# Candidate notes: a nanobody against a YlbF family regulator from Chloroflexota

Target, a YlbF family regulator (possibly one domain of it): MNDQVNEDIEIASSSIVKQSARDFAAAIAETPQFKAFEQAAYAFRNDQAAQQAMQALQQKQQSLRPLMQLNALNNIQREELLELQSAFTSQPVVQEYFSAQVELTTLCQALGDELSGAIGLNYAAACVASCCG

Starting nanobody, the first parent: QVQLVESGGGLVQAGGSLRLSCAASGATIEFITMTWFRQAPGKEREFVAAVASVPGFPTYLPSVKGRFTISRDNAKNTVYLQMSSLKPEDTAVYYCGGSWEPFGAVTLKQDYWGQGTQVTVSS

Folding the sequences together gives this model.
């Protein structure tokens, strides 16, 4: 006769662990950081001018990427990229989206640190070692 | 071949200051979002500060806001992290990252990484 029944608390079923993860995700969804990110993402995705500016910048960056990586842009190409970059990044919906992304990412980093501290493991390293094994 | 090289780390007493530099070669940083990360022993690498390609748009980890300032000098192809009011919890290896994506700067998915520079803050 011993405390073997109490050790069952340490061996939670997969369905209990998955439900706890869903409850945690629901709590994250209620944070001001997540709500601000959802609102900013919605505004950004639905702003046609911002979406067109992003597409123009991405297309030009893709076509010039080899020259950018070789530091070989000529002055005309450099000015064109700077103009496209400014046209994209100057828009308020773009700035709000980036700022909200930073705030949410910072919260997620803090939560990852909390989880790693609580379980006594580096969560990312333990996941790689456990999940691939 | 793009390289990022951090420098300026060292040992400093609590309350002191350091300026970290990240010099880039093989690519210009003026079209890249530049980011500082740090990794303390036994912890995951974490975001510290980023400056997007738009010069008036720096962002910071809340615990360093007001103490750290990120800046870039495109003419020198270098990004800086001015650290002041340093605390022992700021002890870490500091890494510079570069991303072609404006919104990718705060994630660990960087296109380029430096090798890191050690910052140690003693009490």
């Amino acid at each position: 006769m011993n405390d073997q029944v109490n050790e069952d608390i340490e061996i939670a079923s997969s369905s209990i662990v998955k439900q706890s993860a869903r409850d945690f995700a629901a709590a994250i969804a209620e944070t001001p950081q997540f709500k601000a990110f959802e609102q900013a993402a919605y505004a950004f995705r639905n702003d046609q001018a911002a979406q067109q500016a992003m597409q123009a910048l991405q297309q030009k960056q893709q076509s010039l990427r080899p020259l950018m990586q070789l530091n070989a842009l000529n002055n005309i190409q450099r000015e064109e990229l700077l103009e496209l970059q400014s046209a994209f990044t100057s828009q308020p919906v773009v700035q709000e989206y980036f700022s909200a992304q930073v705030e949410l990412t910072t919260l997620c980093q803090a939560l990852g640190d909390e989880l790693s501290g609580a379980i006594g493991l580096n969560y990312a390293a333990a996941c790689v070692a456990s999940c691939c094994g | 071949q793009v390289q990022l090289v951090e420098s300026g780390g060292g040992l400093v007493q609590a309350g002191g200051s350091l300026r970290l530099s990240c010099a880039a070669s093989g690519a210009t940083i003026e079209f890249i979002t530049m980011t500082w990360f740090r990794q303390a022993p036994g912890k995951e690498r974490e975001f510290v500060a980023a400056v997007a390609s738009v010069p008036g748009f720096p962002t910071y980890l809340p615990s360093v806001k007001g103490r750290f300032t990120i800046s870039r000098d495109n003419a020198k192809n270098t990004v800086y992290l001015q650290m002041s009011s340093l605390k022992p919890e700021d002890t870490a290896v500091y890494y510079c990252g570069g991303s072609w994506e404006p919104f990718g700067a705060v994630t660990l998915k960087q296109d380029y990484w430096g090798q890191g520079t050690q910052v140690t803050v003693s009490s």

## The site

No binding was measured for these notes: the structures and the effects of every mutation are computed. Residues are numbered sequentially along each chain, not by an antibody scheme.

The target's site is mostly helical. It offers a greasy patch (F44, M54, L57, F88, Y97, F98), a polar stretch (Q85, S86, T89, S90), and leucines L81 and L82 beside the positively charged R78. In the starting model, the binder's CDR1 lay against R78 and the leucines, with E30 in a salt bridge to R78. CDR2 covered T89, Q95 and F98. CDR3 placed F103 in the greasy patch and W100 over R65, M68 and Q69. Framework residues reached V102, T106 and A124.

## CDR2 tip, CDR1 acid and CDR3 aromatic

The first candidate carried V54G. V54, in CDR2, had packed against the target's T89. Predicted affinity was higher, and G54 entered the parent. The glycine made only marginal contact with L82 and Q85, while neighboring P55 now met S86 and F57 met T89. Perhaps the smaller residue let the loop sit closer.

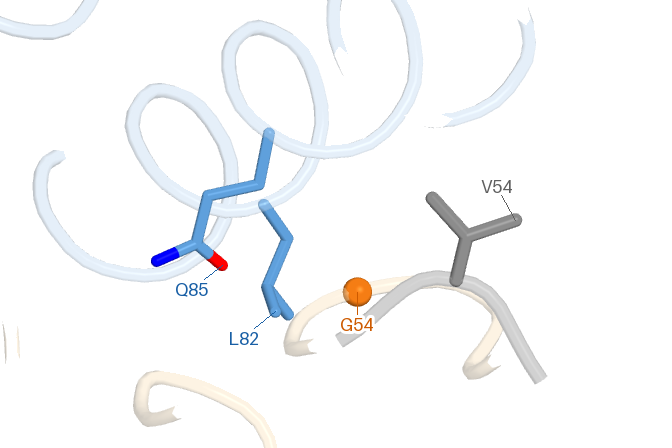
V54G in CDR2, with target residues L82 and Q85; the old side chain is gray, the new one orange and the target's residues blue. These views use one predicted model apiece and draw its polar contacts as dashes; a bond that most other predictions lack is treated as absent in the text.

Next came E30D in CDR1. In this parent, E30 rested against L82. The mutation was predicted to be neutral, so the parent kept E30. D30 formed a salt bridge with R78, but that visible gain brought no computed benefit. Both residues are acidic, which may be why little changed.

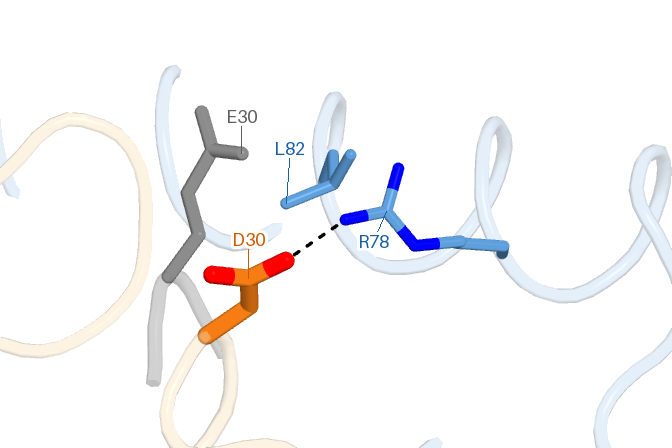
E30D in CDR1, with target residues R78 and L82.

In CDR3, F103M altered a side chain that had packed on F44, F88, V94, Y97 and F98. Computed binding stayed about level, and F103 was retained. M103 still covered F88, Y97 and F98, and nearby P102 picked up L57. Methionine is also hydrophobic, which probably suits this greasy patch nearly as well.

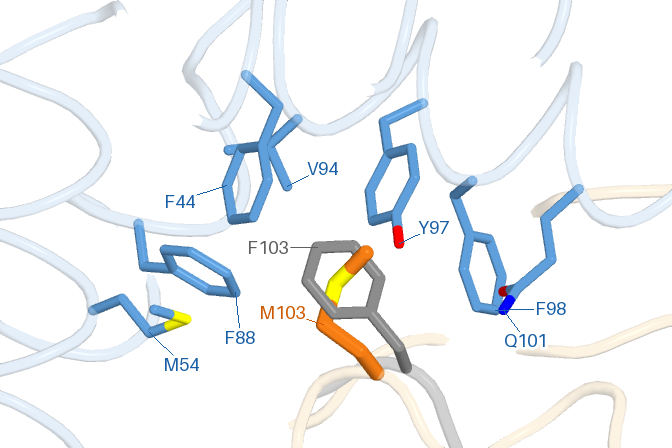
F103M in CDR3, with target residues including F44, F88, V94, Y97 and F98.

## CDR2 positions 55 and 57

P55S replaced a proline that had packed on S86. This mutation was predicted to be beneficial, and S55 joined the parent. The serine's backbone hydrogen-bonded to S86, its side chain hydrogen-bonded to T89, and it also packed on S90. F57 lost its contacts with T89 and F98, yet the balance was favorable. A small polar residue plausibly suits this polar stretch.

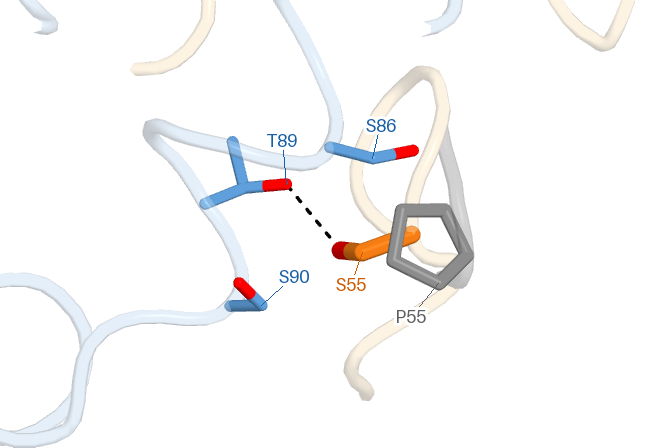
P55S in CDR2, with target residues S86, T89 and S90.

F57Q exchanged an aromatic ring that lay against Q95. Predicted affinity was lower, and the parent was unchanged. Q57 still packed on Q95, so the contact itself survived. The likelier cost was the loss of hydrophobic, aromatic surface.

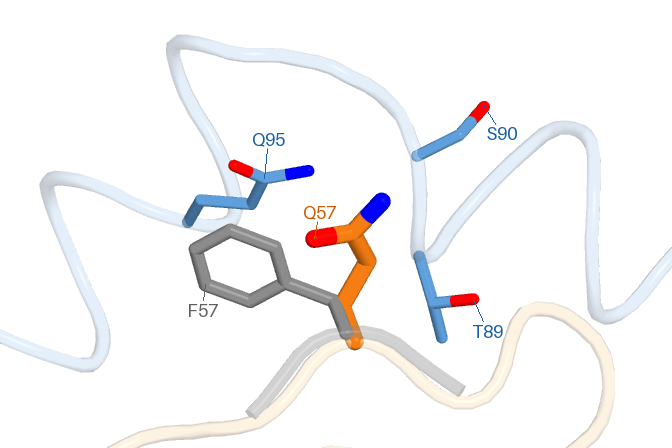
F57Q in CDR2, with target residues T89, S90 and Q95.

S55A returned to position 55, where the serine bonded to S86 and T89 and packed along S86, T89 and S90. The change was expected to hurt, and S55 stayed. A55 kept the backbone bond to S86 but lost the contacts with T89 and S90. This fits a useful role for the serine's hydroxyl group.

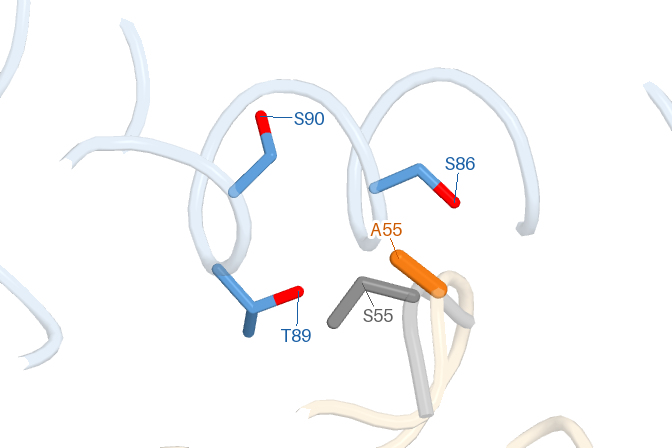
S55A in CDR2, with target residues S86, T89 and S90.

## CDR1 position 31, with CDR2 and CDR3 neighbors

F31K changed a CDR1 residue that packed on L73, R78 and L82 while its backbone bonded to Q85. Computed binding went down, and the candidate was set aside. K31 kept the backbone bond but placed its positive charge near R78, also positive, and lost the leucine contacts. Charge repulsion is a reasonable explanation.

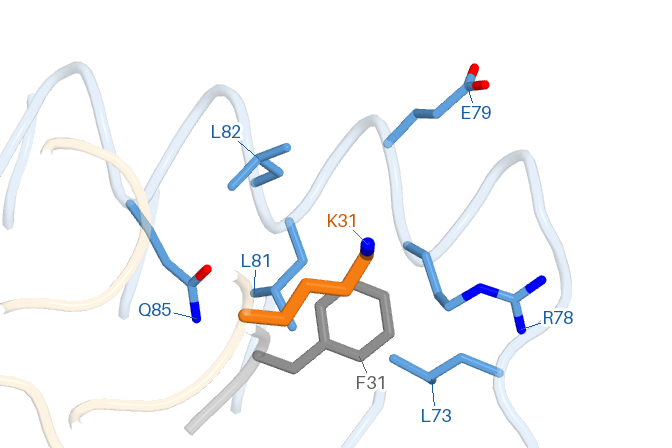
F31K in CDR1, with target residues including L73, R78, L82 and Q85.

S55F tested a large aromatic ring in place of the serine that bonded to S86 and T89. It was predicted to be deleterious, leaving S55 in the parent. F55 made backbone bonds to S86 and T89 and still packed on S86, T89 and S90; F57 even regained T89 and F98. What it could not supply was the serine's side-chain hydrogen bond, a loss shared with A55.

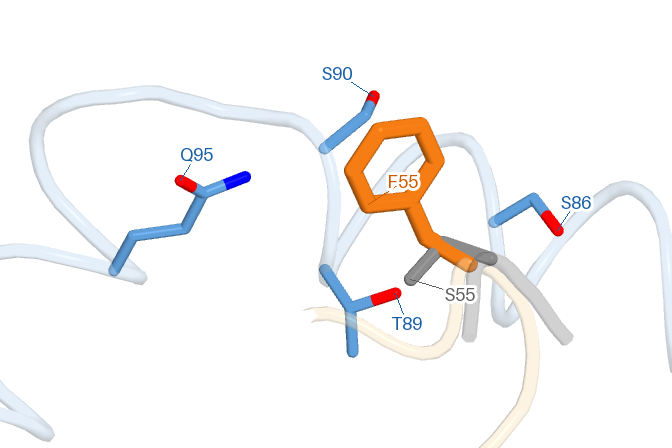
S55F in CDR2, with target residues S86, T89, S90 and Q95.

V106L enlarged a CDR3 side chain that packed on F98, Q101 and V102. The predicted effect was neutral, and V106 remained. L106 touched the same residues, as might be expected of two similar hydrophobic side chains.

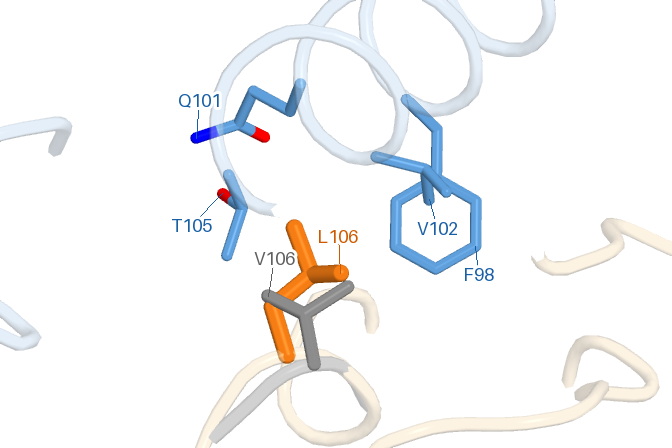
V106L in CDR3, with target residues F98, Q101, V102 and T105.

## CDR1 and CDR2 against the helix

F31L revisited the CDR1 phenylalanine over L73, R78 and L82. The candidate was expected to bind better, and L31 became part of the parent. The leucine packed on R78, L81 and L82 and preserved the backbone bond to Q85. S55 exchanged its contacts with S86 for a side-chain bond to the backbone of T89. A smaller hydrophobic side chain may simply fit better beside the target's leucines.

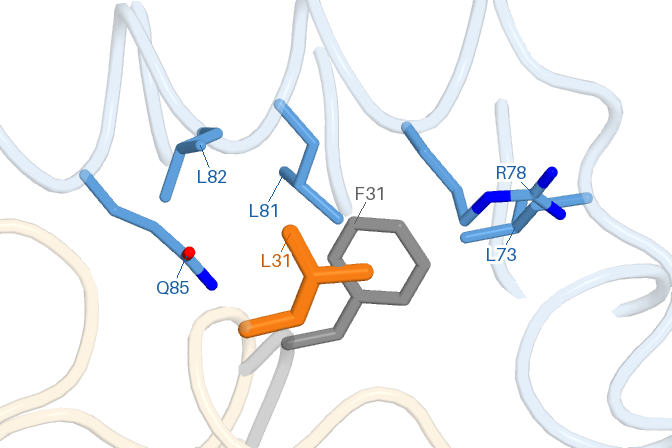
F31L in CDR1, with target residues L73, R78, L81, L82 and Q85.

G54P put a proline where glycine only grazed L82, Q85, S86 and T89. Predicted affinity fell sharply, and the mutation was not kept. P54 gained direct packing on Q85 and S86, but A52 lost T89 and S55 lost its backbone bond to T89. The bulkier, stiffer residue probably disturbed the loop around it.

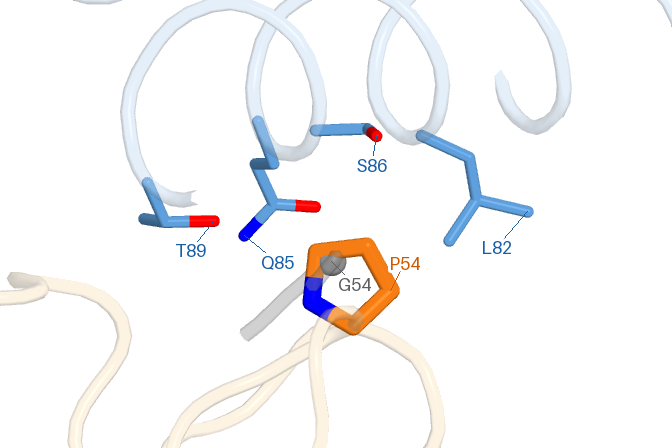
G54P in CDR2, with target residues L82, Q85, S86 and T89.

T33N changed a CDR1 residue with no steady contact to the target. Computed binding was about the same, and T33 was kept for the time being. N33 also made no steady contact. F103 gained M54 and a backbone bond to Q101, while framework P62 lost T106; these shifts do not point to a clear effect.

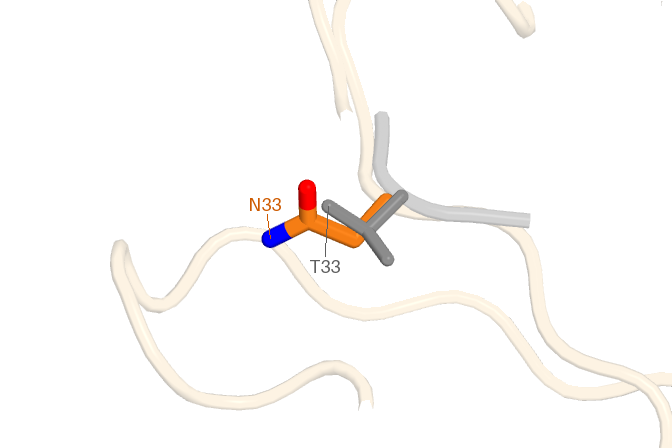
T33N in CDR1; no target residue is close enough to be drawn.

F57D placed an acid where the phenylalanine packed on Q95. The computed loss was large, and F57 stayed. D57 did hydrogen-bond to Q95, but S55 lost its side-chain bond and packing to T89. As with Q57, a polar group had replaced hydrophobic surface, here with a negative charge as well.

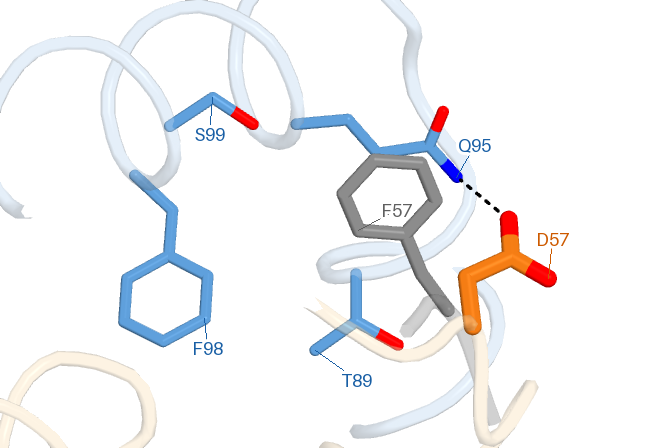
F57D in CDR2, with target residues T89, Q95, F98 and S99.

## Combined mutations across the three loops

One candidate combined A27M, T33N, A52F and W100F. In the parent, A27 grazed N71, T33 had no steady contact, A52 packed on T89, and W100 packed on M68 with a backbone bond to Q61. Together the changes were predicted to be beneficial, and all of them entered the parent. F52 reached both T89 and F98. F100 kept the backbone bond and covered R65, M68 and Q69. E30 regained its salt bridge with R78, and T28 bonded to N71. T33N had looked neutral alone in the same parent; the gain cannot be assigned among the others.

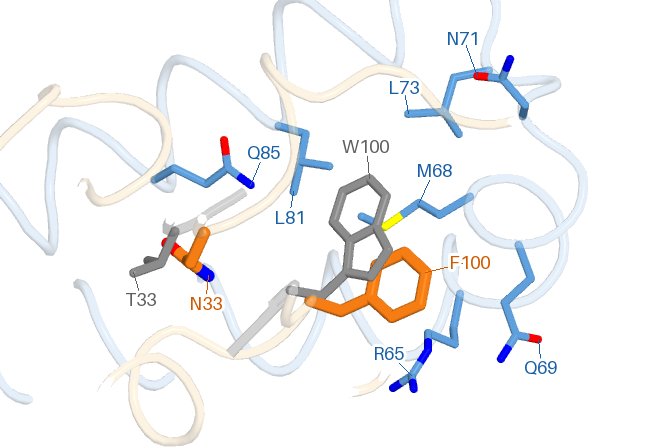
W100F and T33N from the combined candidate, with target residues including R65, M68, Q69 and N71.

Another combination was L31M, F52Q, F57H and F100R. Before it, L31 packed on R78 and L82, F52 on T89 and F98, F57 on Q95, and F100 on R65, M68 and Q69. Computed binding dropped steeply, and the parent stood. M31, Q52 and H57 retained their neighbors, whereas R100 kept only its backbone bond to Q61. E30 also lost its salt bridge. Putting a positive charge near R65 may have contributed, but the mutations were not separated.

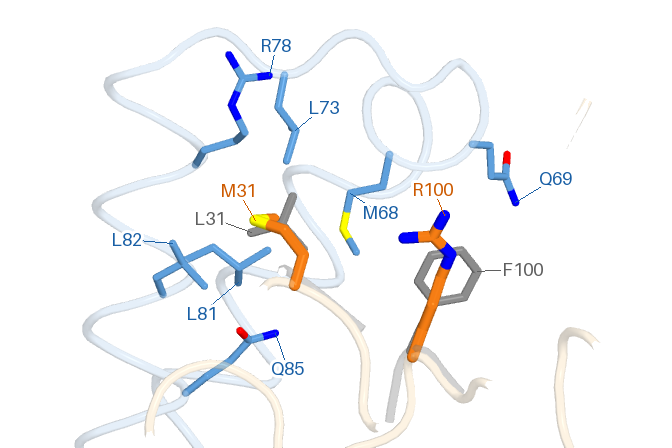
L31M and F100R from the combined candidate, with target residues including M68, Q69, R78, L81 and L82.

## CDR2 positions 52 and 57

F52L changed only the ring over T89 and F98. The mutation was expected to hurt, so F52 was retained. L52 packed on the same pair, so its direct contacts do not explain the drop. The lost aromatic ring may matter, as may the loss of E30's salt bridge with R78 and T59's hydrogen bond to S99.

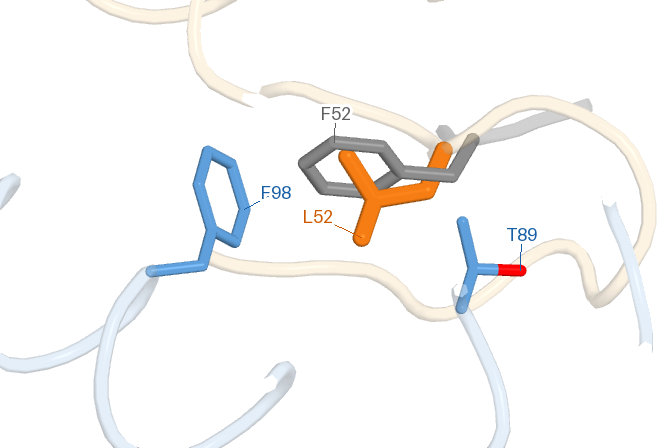
F52L in CDR2, with target residues T89 and F98.

F57E tried a longer acid in place of the ring on Q95. Predicted affinity was lower, and F57 held its place. E57 still packed on Q95, and S55 made backbone bonds to S86 and T89 but lost its side-chain bond to T89. Again, a polar, charged group had displaced an aromatic one.

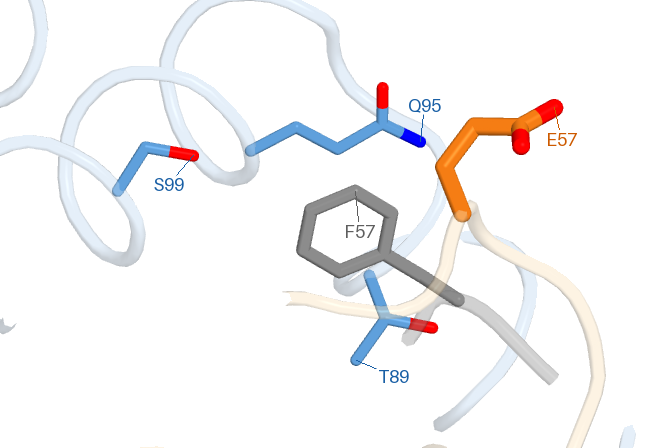
F57E in CDR2, with target residues T89, Q95 and S99.

## The design at the end

The best candidate was therefore the parent established by the A27M, T33N, A52F and W100F combination, which also carried F31L, V54G and P55S. Its predicted affinity was far higher than the starting design's, and its modelled interface was confident. That model also showed E101 and D111 of CDR3 in salt bridges with the target's R65.

Final nanobody sequence: QVQLVESGGGLVQAGGSLRLSCAASGMTIELINMTWFRQAPGKEREFVAAVFSGSGFPTYLPSVKGRFTISRDNAKNTVYLQMSSLKPEDTAVYYCGGSFEPFGAVTLKQDYWGQGTQVTVSS

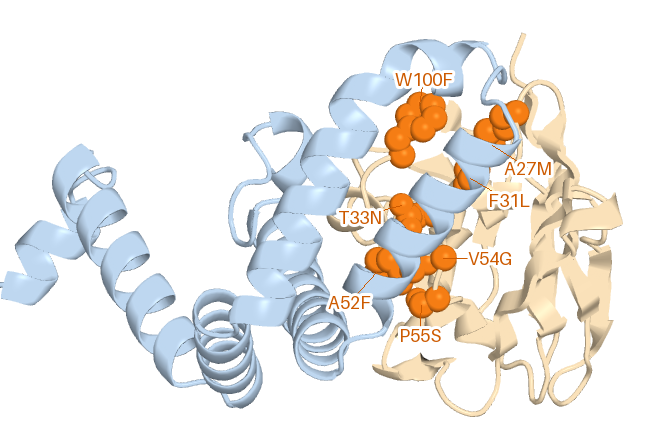
The whole final complex, with the target pale blue, the binder pale orange, and the side chains that differ from the start shown as orange spheres.

## What this target wants from a binder

The predictions favored a small, hydrophobic residue at CDR1 position 31, where leucine beside R78, L81 and L82 did better than phenylalanine and lysine did worse. An acid at position 30 can pair with R78; glutamate and aspartate scarcely differed.

In CDR2, they favored glycine at 54, with proline there strongly disfavored, and serine at 55, whose hydroxyl can bond to T89. Alanine and phenylalanine were both poorer at 55. Phenylalanine was the best residue tried at 57: glutamine, aspartate and glutamate each lowered predicted affinity, even when they still touched Q95. At 52, phenylalanine outdid leucine over T89 and F98, though its advantage over the original alanine was seen only in combination.

In CDR3, the greasy patch around F88, Y97 and F98 called for a hydrophobic residue at 103, and phenylalanine or methionine served about equally. Valine and leucine were likewise interchangeable at 106. An aromatic residue at 100 suited R65, M68 and Q69 in the model, while arginine there is a doubtful choice, having been tried only alongside other mutations.

The broader caution is to avoid positive charge near R78, polar replacements at position 57, and bulk at position 54. A new contact was no guarantee of a predicted gain: P54 and D57 each made one and still fared much worse.